# Fitting an antibody to a strand-and-loop surface of elongation factor P

This site on bacterial elongation factor P poses a mixed chemical problem. Its strands expose leucine, methionine and tyrosine side chains among glutamines and acidic residues, so a binder must cover greasy surface while leaving polar groups with water or a hydrogen-bond partner.

Target sequence: MKSLVTGNVLDKTFRSGDKVEVPEVEEKQMQFLYKEGVNYHFMDEATYDQIFIEESSLGDTKNYLKESMVITVLFYKGRTIGVDIQNFVNLTITQTEPGIKGDTAQNATKPAVLETGYTVQVPLFVEQGDVIKVDTRTGQYIERVQK

Starting antibody variable domains: VH: DVQLQESGPSLVKPSQTLSLTCSVTGDSSSIKAWSWIRKFPGNRLEYMGYVKTDGSTYYNPSLKSRISITRDTSKNQYYLDLNSVTTEDTATYYCANGGQEYWGQGTLVTVSA VL: DIVLTQSPATLSVTPGNSVSLSCRASQSVYSALHWYQQKSHESPRLLIKFASTLLSGIPSRFSGSGSGTDFTLSINSVETEDFGMYFCQQIWRKLLTFGGGTKLEIK

Backbone model:
């Protein structure tokens, strides 16, 4: 399944009844290298060309990008128009409070900060340093990854 | 599966142009760039540059005045021209794809009077 | 240019022992570093891309680690087929550069 972060080019018919040729949208597999300020830097796996994508253009995708992750970047006429990431990513918790002993509420959750800086609600049994699977479409915790 | 094969002269005289061909066979549809790399006596590897499918190029600055990398996509062939060679250009020349997962077998070119 | 310094230049090892090969970059290349093996009369063979990703078909006794300026190729329980030259390569800048290599030889 593809998560499309595109402008309106791919989802719209813009011509007034004229037959429209399919736009030349180019897909590239790009490895995320690092973030510098608001700029996320990627490298094309086939050519080693580098680009950056501003945080505002990535939107929620920024919450799931960790070093070495490969994503699909969509280009139209040399401009980035969107990204597509995996539906599930495994991310390490960098900060969360210990669960409270004696809490019997089913589905009780607590906030956890991930290595990406994203905060997600997790079950109380989840601890700092745990790796969790996150659904990138909803931003929600799915499960703790067994080490 | 992709295979690359270098061809060209094994001996070139000083001041002449070294010209090599990289012939590509197999399914190369995912390859967008082709590179030339050379290995000098003594095991030093030097990246020479690339050509992309669209014809755009990058050249090692130390070679920029002497190098040309071109392509003929209809023949699936990629060419290296190195002008004004000297004995210091004696090396084994390799072609590879842009990500360097696939390499030719290499061809030794000796520059000698 | 980004200079890659490999050490040691030569490493003698008895098969069955484990070794680590070092590659140091003159400036950060983040994870943009590849490792190659080259045996006599063969072309370079890509073993590890992006510091730690093992290519398909490469034995699991090979591994890579590091980021920034310091990188390591490890071979767990060296086999006789592993002897040869090992090169690192940075791909961070358009001018790709290689290390000078480490020769892995039988003790």
């Amino acid at each position: 399944m593809k998560s499309l972060v595109t402008g309106n080019v791919l989802d719209k018919t813009f011509r007034s009844g004229d037959k429209v040729e399919v736009p030349e949208v180019e897909e590239k597999q790009m490895q995320f290298l690092y973030k510098e300020g608001v700029n996320y830097h990627f490298m094309d796996e086939a050519t080693y060309d580098q680009i950056f994508i501003e945080e505002s253009s990535l939107g929620d995708t920024k919450n799931y990008l960790k070093e070495s992750m490969v994503i699909t970047v969509l280009f139209y006429k040399g401009r980035t128009i969107g990204v597509d990431i995996q539906n599930f990513v495994n991310l390490t918790i960098t900060q969360t409070e210990p669960g409270i002993k004696g809490d019997t509420a089913q589905n009780a959750t607590k906030p956890a900060v991930l290595e990406t800086g994203y905060t997600v609600q997790v079950p109380l049994f989840v601890e700092q340093g745990d790796v969790i699977k996150v659904d990138t479409r909803t931003g929600q915790y799915i499960e703790r990854v067994q080490k | 599966d992709v295979q690359l094969q270098e061809s060209g002269p094994s001996l070139v005289k000083p001041s002449q142009t070294l010209s090599l061909t990289c012939s590509v066979t197999g399914d190369s549809s995912s390859i967008k760039a082709w590179s030339w790399i050379r290995k000098f006596p003594g095991n030093r590897l030097e990246y020479m540059g690339y050509v992309k499918t669209d014809g755009s190029t990058y050249y090692n600055p130390s070679l920029k005045s002497r190098i040309s990398i071109t392509r003929d996509t209809s023949k699936n062939q990629y060419y290296l021209d190195l002008n004004s060679v000297t004995t210091e250009d004696t090396a084994t020349y390799y072609c590879a794809n842009g990500g360097q997962e696939y390499w030719g077998q290499g061809t030794l070119v000796t520059v000698s009077a | 240019d980004i200079v890659l310094t490999q050490s040691p230049a030569t490493l003698s090892v008895t098969p069955g022992n484990s070794v680590s090969l070092s590659c140091r970059a003159s400036q950060s290349v983040y994870s943009a570093l590849h490792w190659y093996q080259q045996k006599s009369h063969e072309s370079p063979r890509l073993l590890i891309k992006f510091a730690s990703t093992l290519l398909s078909g490469i034995p699991s006794r090979f591994s890579g680690s590091g980021s920034g300026t310091d990188f390591t190729l490890s071979i767990n329980s060296v086999e006789t087929e592993d002897f040869g030259m090992y090169f690192c390569q940075q791909i961070w800048r358009k001018l790709l550069t290689f290390g000078g290599g480490t020769k892995l030889e039988i003790k």

Numbering is sequential along each chain, with no antibody scheme applied. All structures and binding effects here are model predictions, and experiments might show something different. Each step alters the baseline, meaning the best design so far.

## Light-chain I91F

Light-chain I91F is predicted to weaken binding. Ile91, in CDR-L3, rests against target Met43 and Tyr48. The variant has no reliable pose, so it is only an inference that a rigid ring is too bulky here. Isoleucine stays.

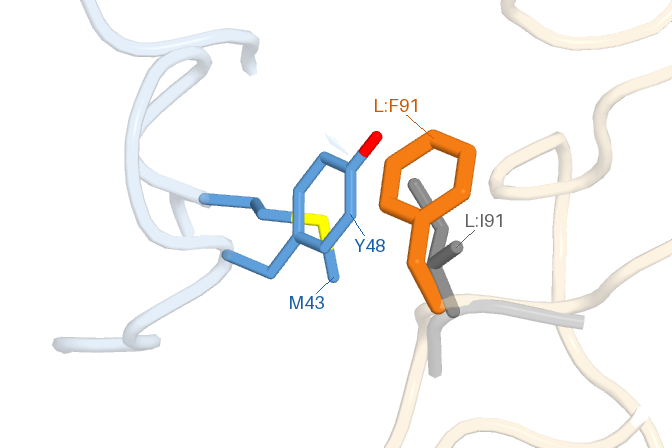
Light-chain I91F is overlaid on the earlier pose, with the old side chain gray, the new one orange, and target Met43 and Tyr48 blue. Only one of the repeated predictions is pictured each time, with dashes for its possible hydrogen bonds; only those that persist from model to model count as bonds in the text.

## Light-chain Y30Q

With light-chain Y30Q, predicted binding is reduced. Tyr30 in CDR-L1 lies against target Tyr34, and glutamine may be a poor substitute for its broad ring, although the variant cannot be placed with confidence. The baseline stands.

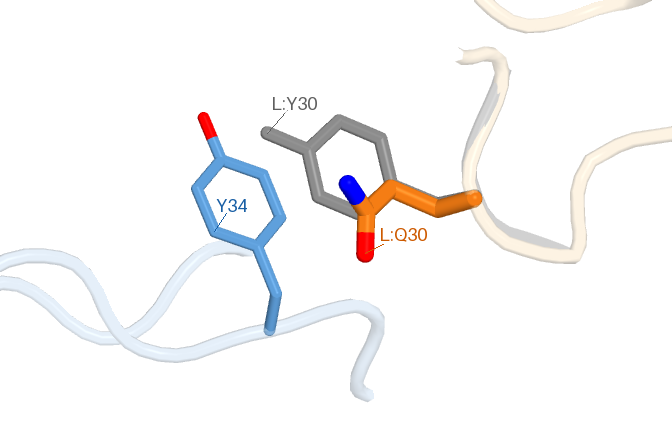
Light-chain Y30Q is overlaid on the earlier pose beside target Tyr34.

## Heavy-chain G99I + Q100F

Heavy-chain G99I + Q100F is predicted to diminish binding and is dropped. In CDR-H3, the Gly99 backbone hydrogen-bonds to target Tyr48 and the backbone of target Ala46, while Gln100 only grazes that tyrosine. A branched side chain could obstruct this close approach, but the new pose is uncertain and either replacement may be responsible.

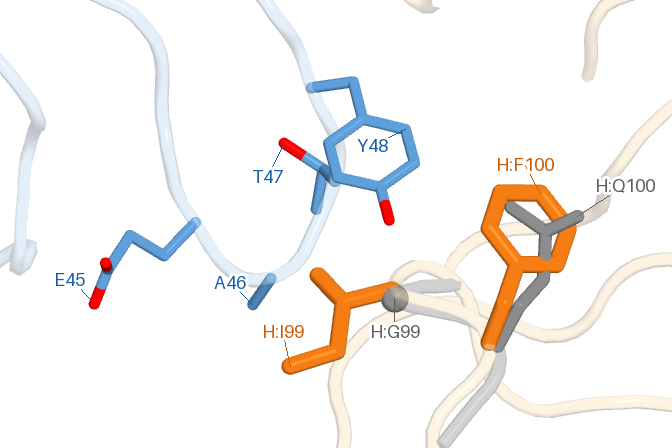
Heavy-chain G99I + Q100F is overlaid on the earlier pose near target Glu45, Ala46, Thr47 and Tyr48.

## Heavy-chain S56N + E101D

Heavy-chain S56N + E101D is predicted to strengthen binding. Neither position 56 in CDR-H2 nor position 101 in CDR-H3 touches the target consistently, before or after, so the contacts do not explain the gain. Both replacements enter the baseline.

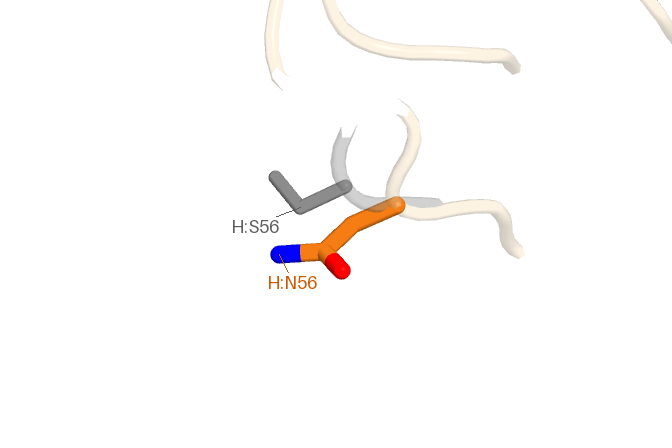
Heavy-chain S56N is shown with no target residue near enough to draw.

## Heavy-chain G98W + light-chain F50N

Predicted binding is greatly reduced by heavy-chain G98W + light-chain F50N, and neither is kept. Gly98 in CDR-H3 skims target Ala46 and Tyr48, while Phe50 in CDR-L2 covers target Gln31, Leu33, Met43 and Glu45. No dependable pose emerges. Crowding by tryptophan and loss of the phenyl ring are both plausible causes.

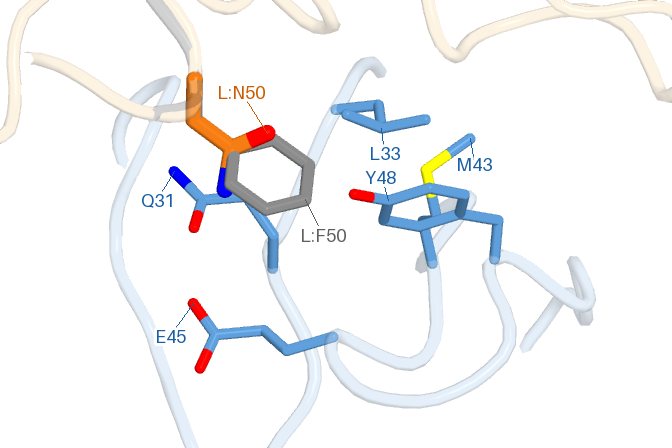
Light-chain F50N is overlaid on the earlier pose among target Gln31, Leu33, Met43, Glu45 and Tyr48.

## Light-chain Y30R

The replacement Y30R in the light chain is predicted to weaken binding. Arginine still leans on target Tyr34, as tyrosine does. Taken with the glutamine result, this suggests that a ring suits this partner better than a flexible polar chain. Tyr30 remains.

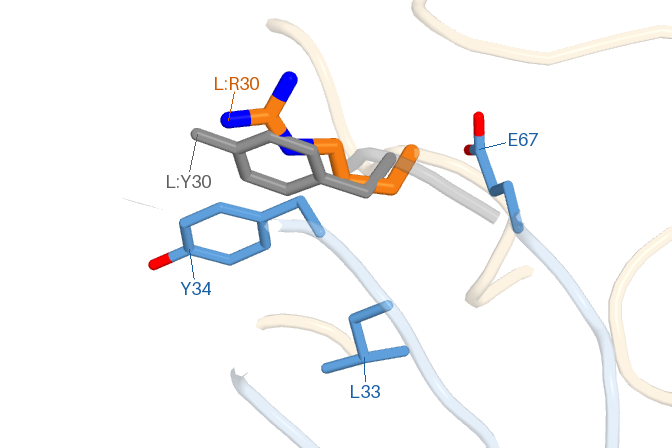
Light-chain Y30R appears with target Leu33, Tyr34 and Glu67.

## Heavy-chain G99R + light-chain F50L

Heavy-chain G99R + light-chain F50L is predicted to diminish binding sharply and is discarded. It alters both the glycine that bonds to target Ala46 and Tyr48 and the ring spanning target Gln31, Leu33, Met43 and Glu45. The resulting pose is unreliable, and this step cannot separate the two effects.

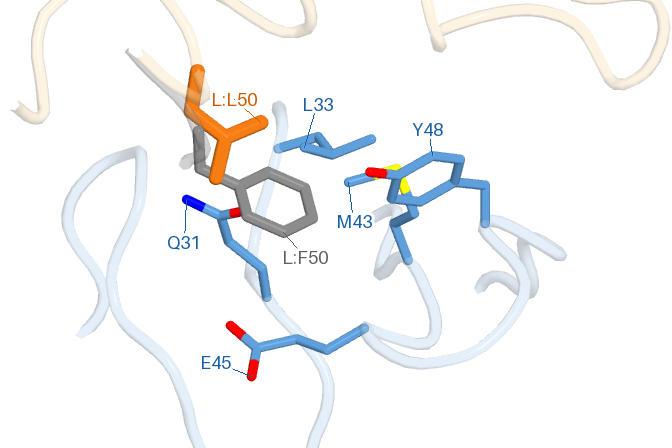
Light-chain F50L is shown among target Gln31, Leu33, Met43, Glu45 and Tyr48.

## Light-chain W92F

Light-chain W92F is predicted to boost binding greatly and joins the baseline. In CDR-L3, phenylalanine preserves tryptophan's packing against target Leu33, Tyr34 and Gln50, along with the backbone hydrogen bond to Gln50. Elsewhere, light-chain framework Ser67 gains a hydrogen bond to target Glu67.

The smaller side chain may let the light chain settle more favorably, though the unchanged local contacts do not account for so large a gain.

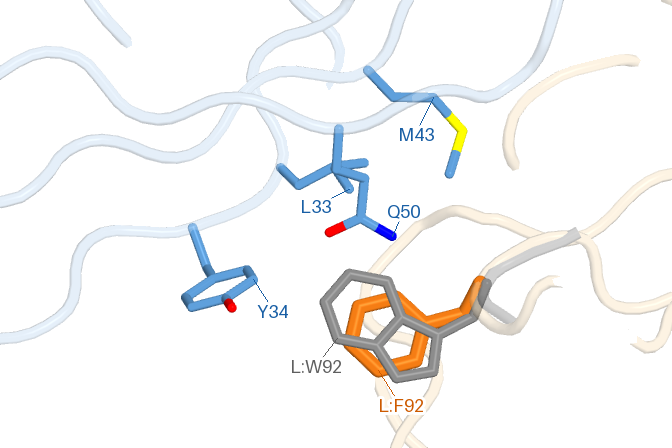
Light-chain W92F is shown against target Leu33, Tyr34, Met43 and Gln50.

## Light-chain I91V

After light-chain I91V, predicted binding is essentially unchanged. Valine, one carbon smaller, keeps the contact with target Tyr48 but no longer reaches Met43, which suggests that this extra reach matters little. The baseline retains isoleucine.

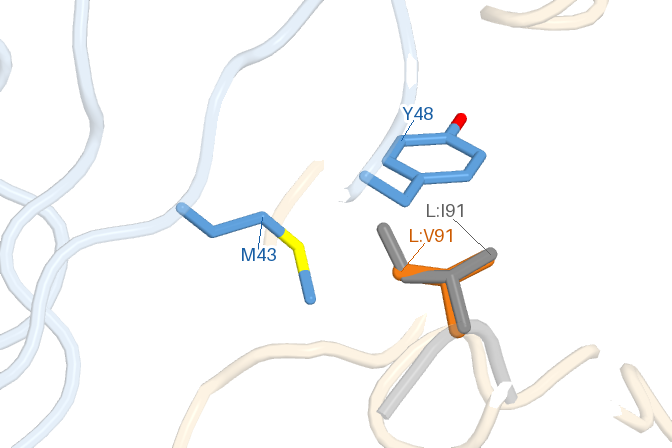
Light-chain I91V appears beside target Met43 and Tyr48.

## Light-chain Y30F + F50S

Light-chain Y30F + F50S is predicted to weaken binding severely and is set aside. Phe30 maintains the packing against target Tyr34. Ser50 exchanges broad coverage of the patch around target Met43 for a hydrogen bond to Gln31, and light-chain Ser31 gains one to target Glu67. Lost packing at position 50 seems the likelier cause, but removal of the Tyr30 hydroxyl could contribute.

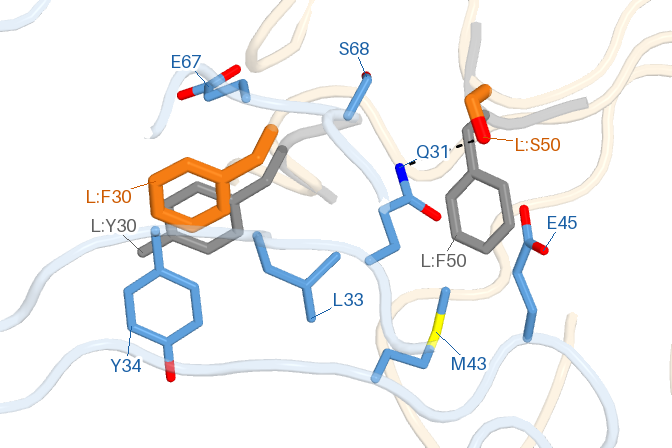
Light-chain Y30F + F50S is shown with target Gln31, Leu33, Tyr34, Met43, Glu45, Glu67 and Ser68.

## Heavy-chain A33Q + light-chain L95P

Predicted binding is improved with heavy-chain A33Q + light-chain L95P, and both carry forward. Ala33 in CDR-H1 only brushes target Ala46 and Thr47, whereas the longer glutamine packs against Thr47 and hydrogen-bonds to its backbone. Position 95 in CDR-L3 has no lasting target contact in either form. The new polar contact is an appealing explanation, but proline might also help by restraining its loop.

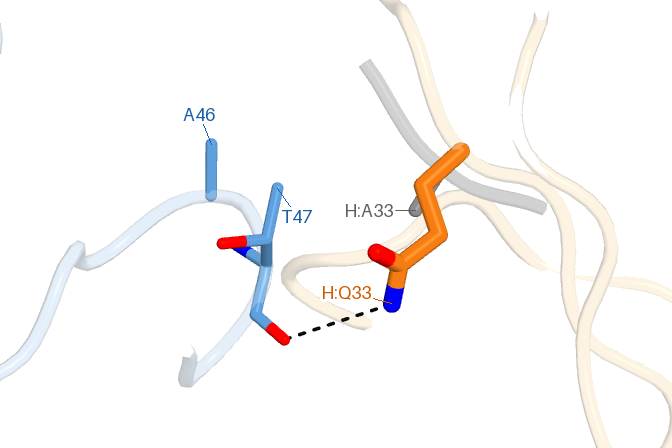
Heavy-chain A33Q appears next to target Ala46 and Thr47.

## Light-chain A32V + F50G

Light-chain A32V + F50G is predicted to diminish binding greatly, so the baseline holds. Val32 in CDR-L1 presses on target Leu33 and Met43, which alanine scarcely reaches. Gly50 makes a backbone hydrogen bond to target Ser68 but gives up the ring's packing against Gln31, Met43 and Glu45.

The disturbance appears to spread: light-chain Phe92 loses its packing with target Leu33 and Gln50, and light-chain Ser67 loses its bond to target Glu67.

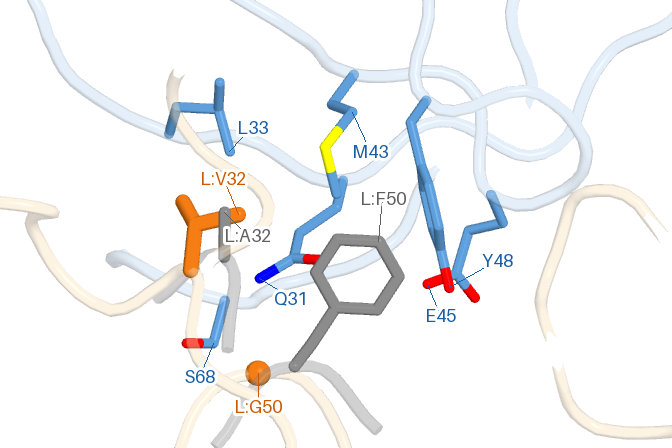
Light-chain A32V + F50G is shown among target Gln31, Leu33, Met43, Glu45, Tyr48 and Ser68.

## Light-chain I91V + F92M

Light-chain I91V + F92M leaves predicted binding about the same and is not adopted. Val91 again keeps target Tyr48 and loses Met43, while light-chain Phe50 picks up contact with that tyrosine. Met92 reproduces phenylalanine's packing against target Leu33, Tyr34 and Gln50, and its backbone bond to Gln50. Position 92 therefore seems not to require a ring, at least alongside Val91.

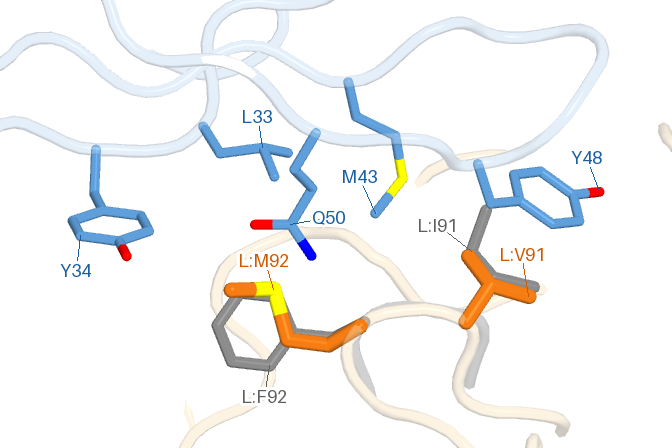
Light-chain I91V + F92M appears with target Leu33, Tyr34, Met43, Tyr48 and Gln50.

## Light-chain F50L

On its own, light-chain F50L is predicted to weaken binding. Leucine still meets target Gln31 and Glu45 but misses Met43, and the bond from light-chain Ser67 to target Glu67 disappears. Aromatic rings often pack well against methionine sulfur, so hydrophobicity alone may be insufficient here. Phe50 stays.

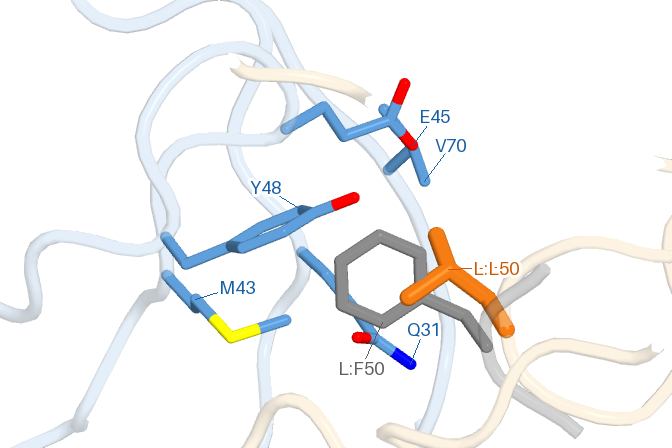
Light-chain F50L is shown near target Gln31, Met43, Glu45, Tyr48 and Val70.

## Light-chain S31L + A32N

With light-chain S31L + A32N, predicted binding is reduced, and the pair is dropped. Both original CDR-L1 residues make only glancing contact. Leu31 now rests on target Ser68, while Asn32 hydrogen-bonds to target Gln31 and packs against Met43. Light-chain Tyr30 adds packing with target Glu67, and light-chain Arg93 bonds to target Tyr34.

These gains apparently fail to repay the losses: the salt bridge from light-chain Lys49 to target Glu45, the packing of light-chain Phe50 against target Gln31, and the bond from light-chain Ser67 to target Glu67.

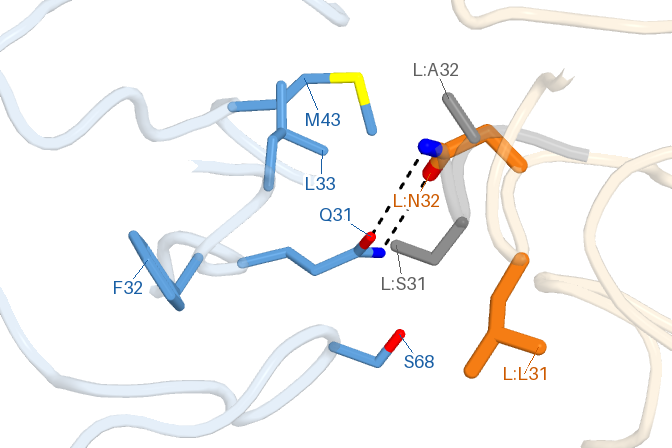
Light-chain S31L + A32N appears with target Gln31, Phe32, Leu33, Met43 and Ser68.

## Heavy-chain Y50F + light-chain Y30G

Heavy-chain Y50F + light-chain Y30G is predicted to weaken binding greatly and is not kept. Either ring at heavy-chain position 50, in CDR-H2, just grazes target Asp49. Light-chain Gly30, however, abandons target Tyr34 and merely brushes Ser68.

Target Asp49 gains packing from heavy-chain Lys52 and a salt bridge from light-chain Lys94, and light-chain Arg93 settles against target Tyr34. Meanwhile, light-chain Lys49, Phe50 and Ser67 lose the same contacts as in the previous step. Removing the Tyr30 ring probably drives this rearrangement, although neither replacement is tested alone.

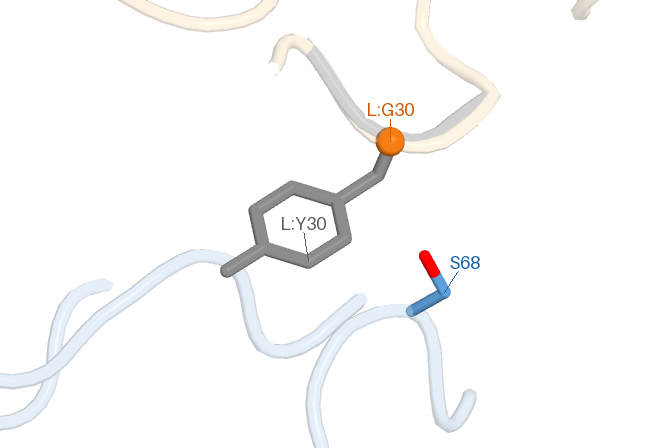
Light-chain Y30G is shown near target Ser68, with the old binder overlaid on the new pose.

## The final design and what the target wants

The best design carries heavy-chain A33Q + S56N + E101D and light-chain W92F + L95P. Its interface is modelled with confidence, and predicted binding is greatly improved over the start.

Final sequence: VH: DVQLQESGPSLVKPSQTLSLTCSVTGDSSSIKQWSWIRKFPGNRLEYMGYVKTDGNTYYNPSLKSRISITRDTSKNQYYLDLNSVTTEDTATYYCANGGQDYWGQGTLVTVSA VL: DIVLTQSPATLSVTPGNSVSLSCRASQSVYSALHWYQQKSHESPRLLIKFASTLLSGIPSRFSGSGSGTDFTLSINSVETEDFGMYFCQQIFRKPLTFGGGTKLEIK

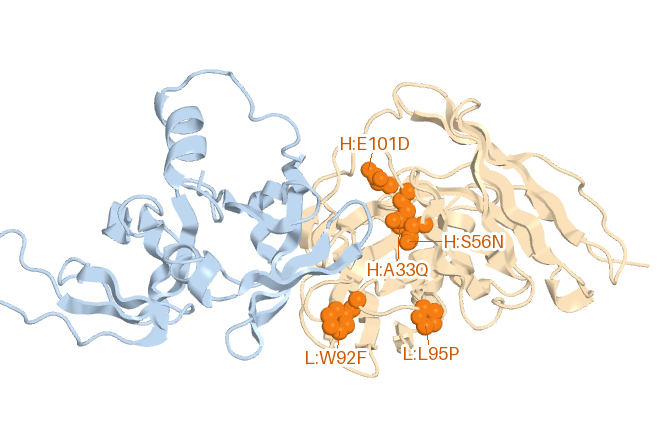
The final complex shows the target in pale blue and the binder in pale orange, with side chains that differ from the start as orange spheres.

The predictions favor a light chain that covers the target's exposed hydrophobic residues: Tyr30 against target Tyr34, Phe50 over target Met43, and Leu96 with isoleucine or valine at position 91 against target Tyr48. At light-chain position 92, they prefer phenylalanine to tryptophan, with methionine comparable in the pairing tested.

Polar partners complete the modelled interface. Heavy-chain Gly99 bonds through its backbone to target Ala46 and Tyr48, heavy-chain Gln33 reaches the backbone of target Thr47, and heavy-chain Lys52 pairs with target Asp49. Light-chain His34, Lys49 and Ser67 engage target Tyr48, Glu45 and Glu67, respectively.

The predictions disfavor removing the rings at light-chain positions 30 and 50 or adding one at 91. Enlarging heavy-chain Gly98 and Gly99 or light-chain Ser31 and Ala32 also looks unfavorable, though that evidence comes only from combined replacements. Above all, they favor adding contacts only where the existing packing and polar pairs survive.